# Nanobody variants against a SnoaL-like polyketide cyclase

The target is a SnoaL-like polyketide cyclase from Actinomycetota.

Target sequence: MHTNQELKKIAQDFFDQIWNQGDESAIDRFIAEDAAGNDPQFGIGRESFREQWKGWRIAFPDVNFAVQELIADSETSTVVTRWILTGTHSGEFWGAAATGNKIQVDGVSIDRIHNGMVVSGFDAWDSVVLRRQIGLLPAV

Starting nanobody, numbered sequentially rather than by an antibody scheme: EVQLVESGGGLVQPGRSLTLSCAASGFTFSIIDMGWYRQAPGKQRELVAAIVNGEPYYADSVKGRFTISRDNAKNSIYLQMNSLRPEDTALYYCAATDQYRGKAYWGQGTQVTVSS

Computed backbone of the complex, before any changes:
């Protein structure tokens, strides 16, 4: 269905348009309406993603995912993206008032893509790192 | 609907112990990072202890005296407070966060007063 190069392009465009450019309309283009994710407490689907996105954008208006690696597998329609997330803590997040601190968090996304859209995703990153950067846990 | 209810506060003498409890509902308890925060009059709310990714973290001022624990079967976290000092006097809040939406949920707080 998608070649490896098509999968990589879709993933790169997803991060660039939705996150790096902050284009809310890209959510409708890249996230399937009933997409699954690794947020079992707070729902699934495009609208759940949109709410997550809004919370991040309010707290970190300059949020940026710098894509470091893309690994695609056309047999499973899967792309793995290794990224570095940066931003400035400029709004409330996890109950912490804006600190003005810079954040930097390494992470990995595993996304399954069907008809040009993400239909399921999994993100792995260390929330302790971010909590320390915004003052919610003691510095090391 | 997410609800956090603290209990176990009170008035105690210096050097004594208290256990705080926080009962949680409206979450899948095992996947939510939770912790205890406190606020003394005229001061900012500060971390006391948290369980994040299953590991405990403590403010320096309470290390060795306080222990946070979690009981998934009871949907609860606890704070064992030993060797209490007057500077531990505060309103203690249970808090939970979701990893992805950036929201925090707070209980109403339970008062701990340490005085002679």
């Amino acid at each position: 269905m998608h070649t490896n190069q098509e999968l990589k392009k879709i993933a790169q465009d997803f991060f660039d348009q939705i996150w790096n450019q902050g284009d809310e309309s890209a959510i409708d283009r890249f996230i399937a309406e009933d997409a699954a994710g690794n947020d079992p407490q707070f729902g699934i689907g495009r609208e759940s993603f949109r709410e997550q996105w809004k919370g991040w954008r309010i707290a970190f208006p300059d949020v940026n995912f710098a894509v470091q690696e893309l690994i695609a597998d056309s047999e499973t329609s899967t792309v793995v993206t290794r990224w570095i997330l940066t931003g400035t803590h400029s709004g409330e997040f996890w109950g912490a008032a804006a600190t003005g601190n810079k954040i930097q968090v390494d992470g990995v996304s595993i996304d399954r893509i069907h008809n040009g859209m993400v239909v399921s995703g999994f993100d792995a990153w260390d929330s302790v790192v971010l909590r320390r950067q915004i003052g919610l846990l003691p510095a090391v | 609907e997410v609800q956090l209810v603290e209990s176990g506060g009170g008035l105690v003498q210096p050097g004594r112990s208290l256990t705080l409890s926080c009962a949680a509902s409206g979450f899948t308890f095992s996947i939510i990072d939770m912790g205890w925060y406190r606020q003394a009059p005229g001061k900012q709310r500060e971390l006391v202890a948290a369980i994040v990714n299953g590991e405990p973290y403590y403010a320096d001022s309470v290390k060795g005296r306080f222990t946070i624990s979690r009981d998934n079967a009871k949907n609860s976290i606890y704070l064992q407070m030993n060797s209490l000092r007057p500077e531990d006097t505060a309103l203690y809040y249970c808090a939970a966060t979701d990893q992805y939406r950036g929201k925090a949920y707070w209980g109403q707080g339970t008062q701990v007063t340490v005085s002679s």

Every structure and binding outcome described here is computed, not measured.

## Y100→F

In the binder's CDR3, Y100 packs against target N38, D39 and Q52, hydrogen-bonding to N38 and, through its backbone, to W56. The Y100→F mutant's predicted affinity is about the same as that of the starting design, which remains the incumbent. F100 keeps everything except the N38 bond, suggesting that the hydroxyl adds little.

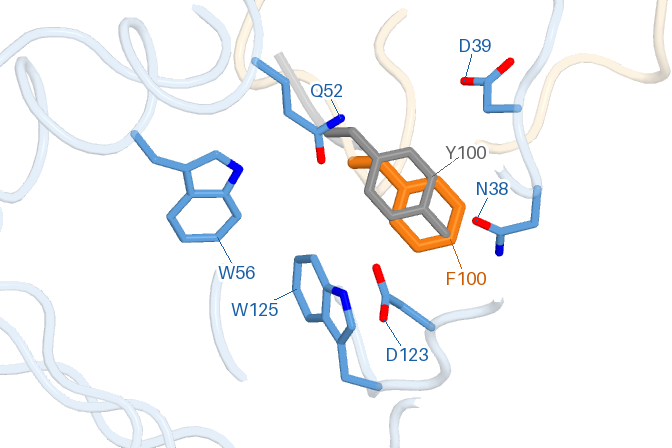
Y100→F with target N38, D39, Q52 and W56, showing the old side chain in gray, the new in orange and target residues in blue. Throughout, dashed lines are the polar contacts of just the one model drawn; the text counts only contacts that most of the models share.

## T97→D

T97 in CDR3 rests on target W94 and hydrogen-bonds to R131. With T97→D, predicted affinity goes down, and threonine stays. D97 retains the packing and forms a salt bridge with R131, which may not repay the cost of stripping water from a carboxylate beside tryptophan.

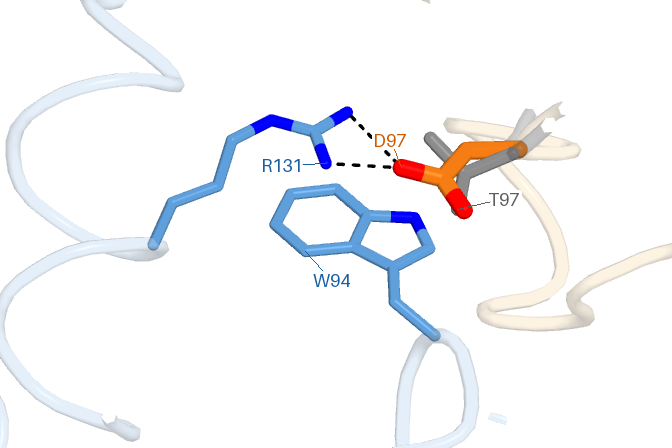
T97→D with target W94 and R131.

## G102→P

G102 in CDR3 shares a backbone-to-backbone hydrogen bond with target W94. As for G102→P, the mutant is expected to bind much like the incumbent and is not kept. Proline preserves the bond and reaches target Q52, G55, W56 and F93, but CDR1 loses packing on target Q41 and F42, possibly cancelling the gain.

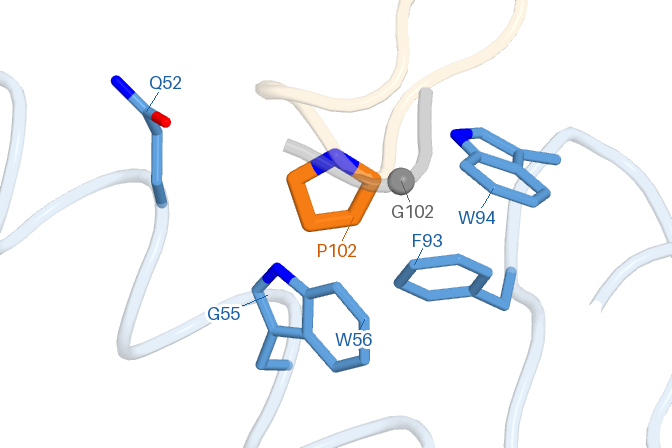
G102→P with target Q52, G55, W56, F93 and W94.

## N53→I

N53 in CDR2 only grazes target D126, S127 and V128. Once N53→I is made, the binder is predicted to bind more loosely, so asparagine stays. I53 hardly reaches S127 and V128, and binder T28 loses a hydrogen bond to target Q41. The local contacts do not explain the decline.

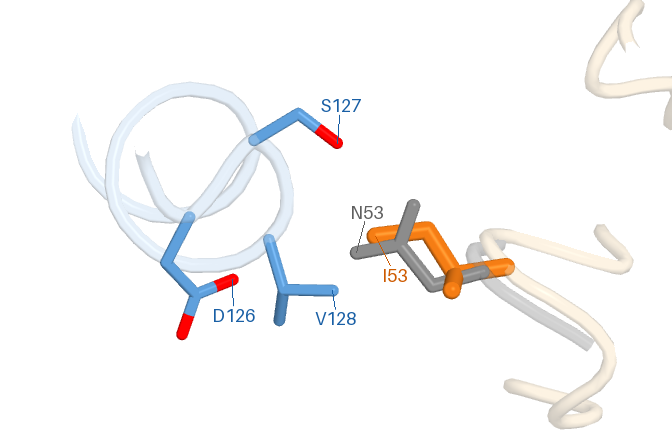
N53→I with target D126, S127 and V128.

## Y58→W

Y58 in CDR2 makes only glancing contact with target P138. The Y58→W mutant's computed affinity seems about the same, and the incumbent stands. The larger ring engages P138 just as little, consistent with a peripheral position.

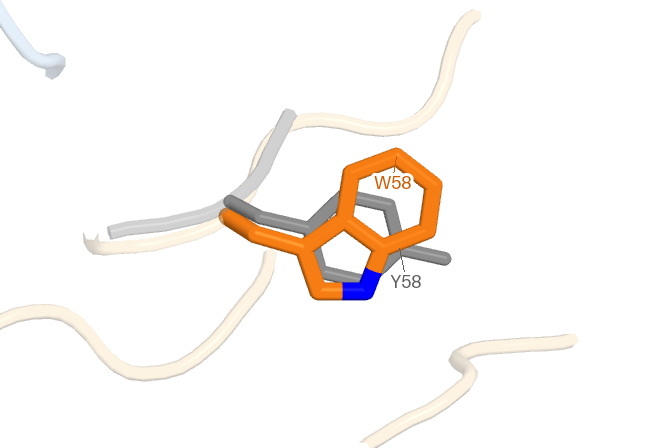
Y58→W, with no target residue near enough to draw.

## Y100→S

Y100→S removes the CDR3 ring that lies by target N38, D39 and Q52. Predicted affinity is essentially flat, and tyrosine is retained. Serine gives up N38 and D39 but keeps the Q52 contact and the backbone bond to target W56. Binder Q99 and R101 gain packing on target W94 and E51, respectively, which may compensate.

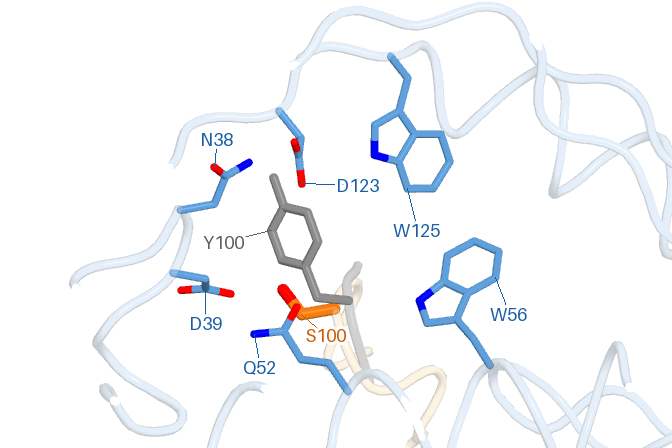
Y100→S with target N38, D39, Q52 and W56.

## D33→R

D33 in CDR1 forms a salt bridge with target R131. For D33→R, the prediction is far looser binding, and the mutation is rejected. The mutant cannot be placed reliably on the target, probably because reversing the charge turns attraction to R131 into repulsion.

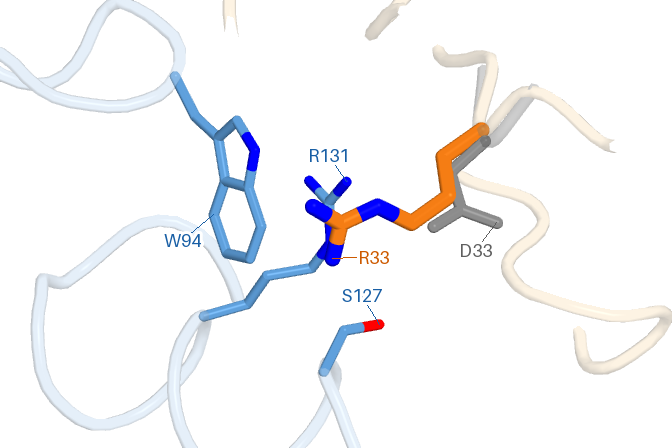
D33→R laid onto the earlier design's pose, with target W94, S127 and R131.

## Y57→I

Y57 in CDR2 lies across target V128 and L137. With Y57→I in place, modelled binding is weaker, so tyrosine remains. Isoleucine reaches only L137, and binder T28 loses a hydrogen bond to target Q41. The shorter side chain apparently cannot span this hydrophobic patch.

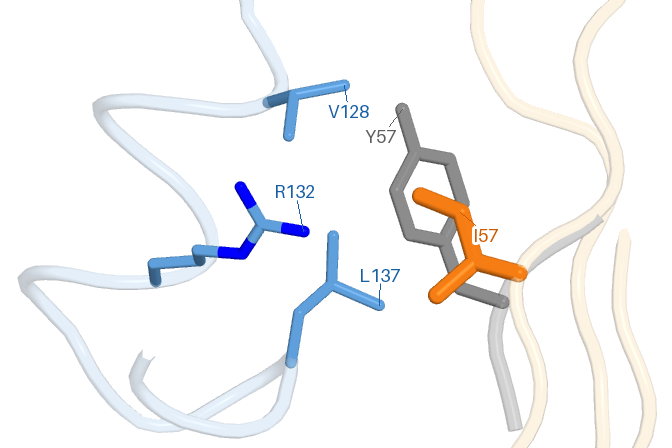
Y57→I with target V128, R132 and L137.

## F27→R

F27 in CDR1 packs against target Q41. The F27→R mutant's predicted affinity is lower than the incumbent's, and it is set aside. Arginine finds no stable partner, while binder T28 and I31 also lose their hold on Q41. A long, charged side chain here may unsettle the loop.

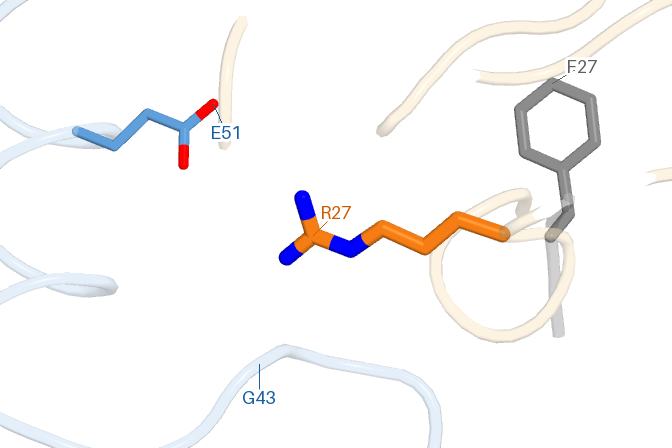
F27→R with target G43 and E51, the old binder laid onto the new pose.

## T28→I

T28 in CDR1 hydrogen-bonds to target Q41 through both backbone and side chain. With T28→I, predicted affinity goes up, and the mutant becomes the incumbent. Isoleucine keeps the backbone bond and packs against target P40 and Q41. Nonpolar contact seems to suit this loop better than a hydroxyl does, even though binder I31 and I32 lose packing and Y100 loses its bond to target N38.

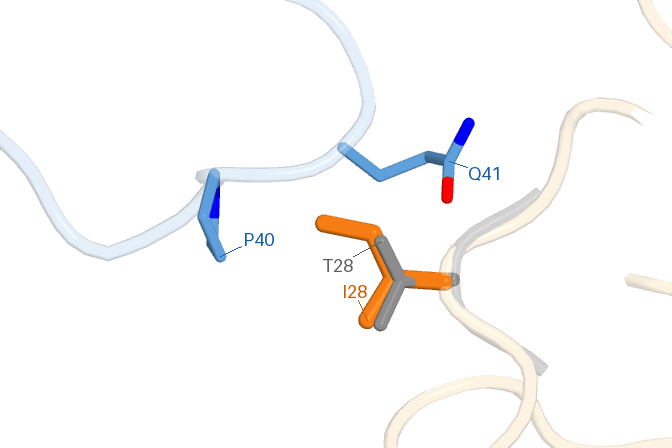
T28→I with target P40 and Q41.

## F27→V

In the new incumbent, F27 touches both Q41 and F42 of the target. As for F27→V, expected binding is about unchanged, and phenylalanine stays. Valine merely brushes Q41, so the ring appears dispensable. The earlier arginine penalty therefore probably reflects that residue's charge or length.

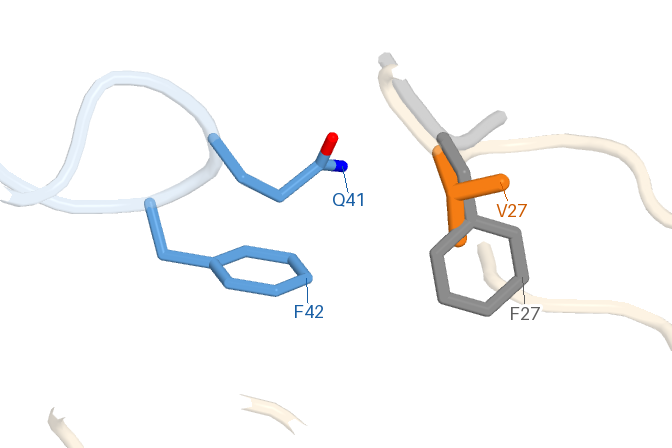
F27→V with target Q41 and F42.

## R101→Q

R101 in CDR3 packs against target F42 and Q52 and hydrogen-bonds to S48 and the F42 backbone. Once R101→Q is introduced, predicted binding loosens, so arginine is kept. Glutamine preserves the backbone bond and the Q52 contact but loses S48 and the F42 packing, and binder G26 loses its bond to target Q41. Arginine's reach and broad guanidinium group likely let it engage more of this site.

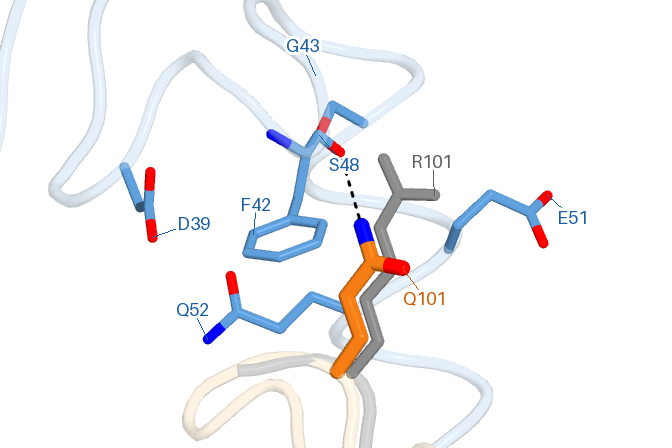
R101→Q with target D39, F42, S48, E51 and Q52.

## G102→V

G102 in CDR3 still holds target W94 through its backbone alone. The G102→V mutant's computed affinity is higher, and this mutation is carried forward with T28→I. Valine keeps that bond, packs against target G55, W56 and F93, and adds a backbone hydrogen bond to Q52. Nearby, binder Y100 gains a bond to the backbone of target D123, while D98 loses its bond to W94 and CDR1 sheds some packing. Valine may succeed because it fills the space while retaining the backbone NH that proline lacks.

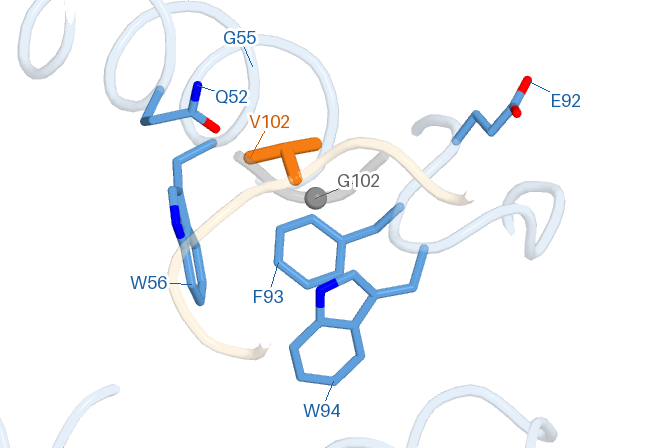
G102→V with target Q52, G55, W56, F93 and W94.

## V102→I

V102→I adds one carbon to the side chain now seated against target G55, W56 and F93. Predicted affinity drops sharply, and valine stays. Isoleucine touches the same residues but loses the backbone bond to target Q52, while binder Q99 and Y100 lose their bonds to the backbones of target W125 and D123. The space appears tight enough that extra bulk disturbs CDR3.

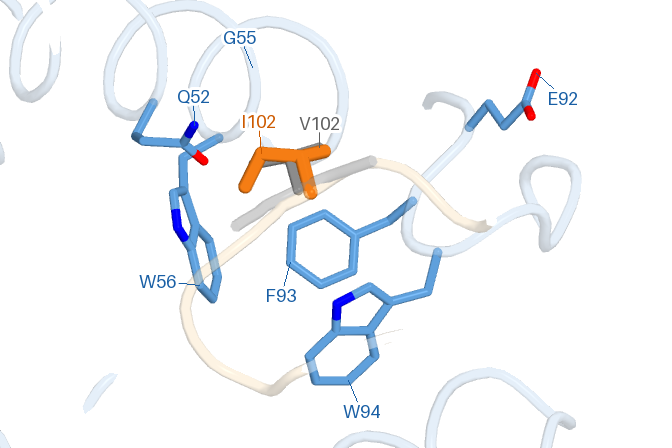
V102→I with target Q52, G55, W56, F93 and W94.

## G26→F

G26 in CDR1 makes a backbone hydrogen bond to target Q41. For G26→F, binding is predicted to be far looser, so glycine is retained. F26 loses the bond and makes no lasting target contact. The loop may need a backbone conformation that glycine adopts more readily.

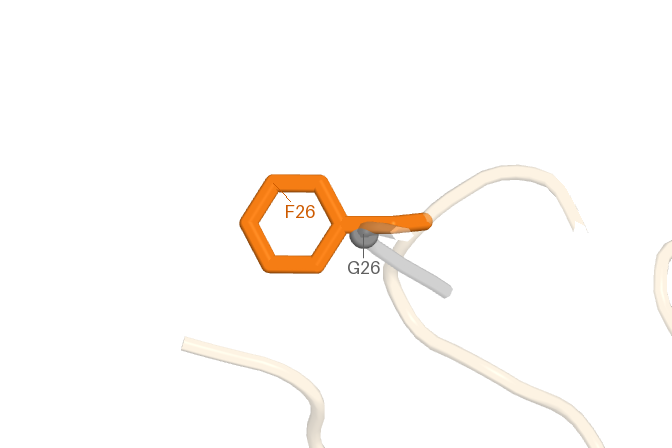
G26→F, with no target residue near enough to draw.

## D98→H

D98 in CDR3 sits close to target D39, another negative charge. With D98→H in place, the binder is predicted to bind more tightly, and the mutant becomes the incumbent. Histidine packs against D39 and restores the backbone bond to target W94, while binder R101 gains a salt bridge with target E51. Relief of charge repulsion is a likely contributor, though it cannot be separated from these new contacts.

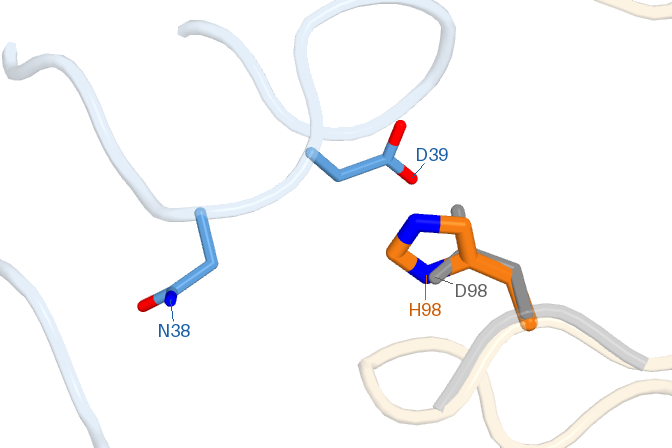
D98→H with target N38 and D39.

## T28→I, D98→H and G102→V together

The best design carries these three mutations. It is predicted to bind far better than the start, and its interface is modelled with confidence.

Final sequence: EVQLVESGGGLVQPGRSLTLSCAASGFIFSIIDMGWYRQAPGKQRELVAAIVNGEPYYADSVKGRFTISRDNAKNSIYLQMNSLRPEDTALYYCAATHQYRVKAYWGQGTQVTVSS

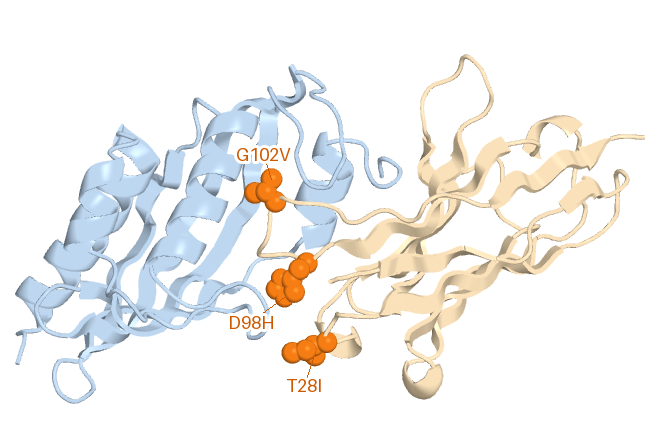
The final complex, with the target in pale blue, the binder in pale orange and side chains that differ from the start as orange spheres.

The predictions favor a binder whose CDR3 fits closely in both size and charge. Position 102 prefers valine against target G55, W56 and F93, position 101 prefers arginine reaching target F42, E51 and Q52, and position 98 prefers histidine to an acid beside target D39. Target R131 is best served by an acid at binder position 33 and a neutral threonine at 97.

Along the target's P40–F42 loop, the models favor glycine at binder position 26, a nonpolar residue at 27 and isoleucine at 28. In CDR2, they favor tyrosine at 57, spanning target V128 and L137. Binder positions 58 and 100 tolerate the substitutions tried without benefiting from them.

The largest predicted penalties, and so the changes most worth avoiding, are arginine at 33, phenylalanine at 26 and the extra bulk of isoleucine at 102. The predictions also disfavor arginine at 27, isoleucine at 53 or 57, aspartate at 97 and glutamine at 101.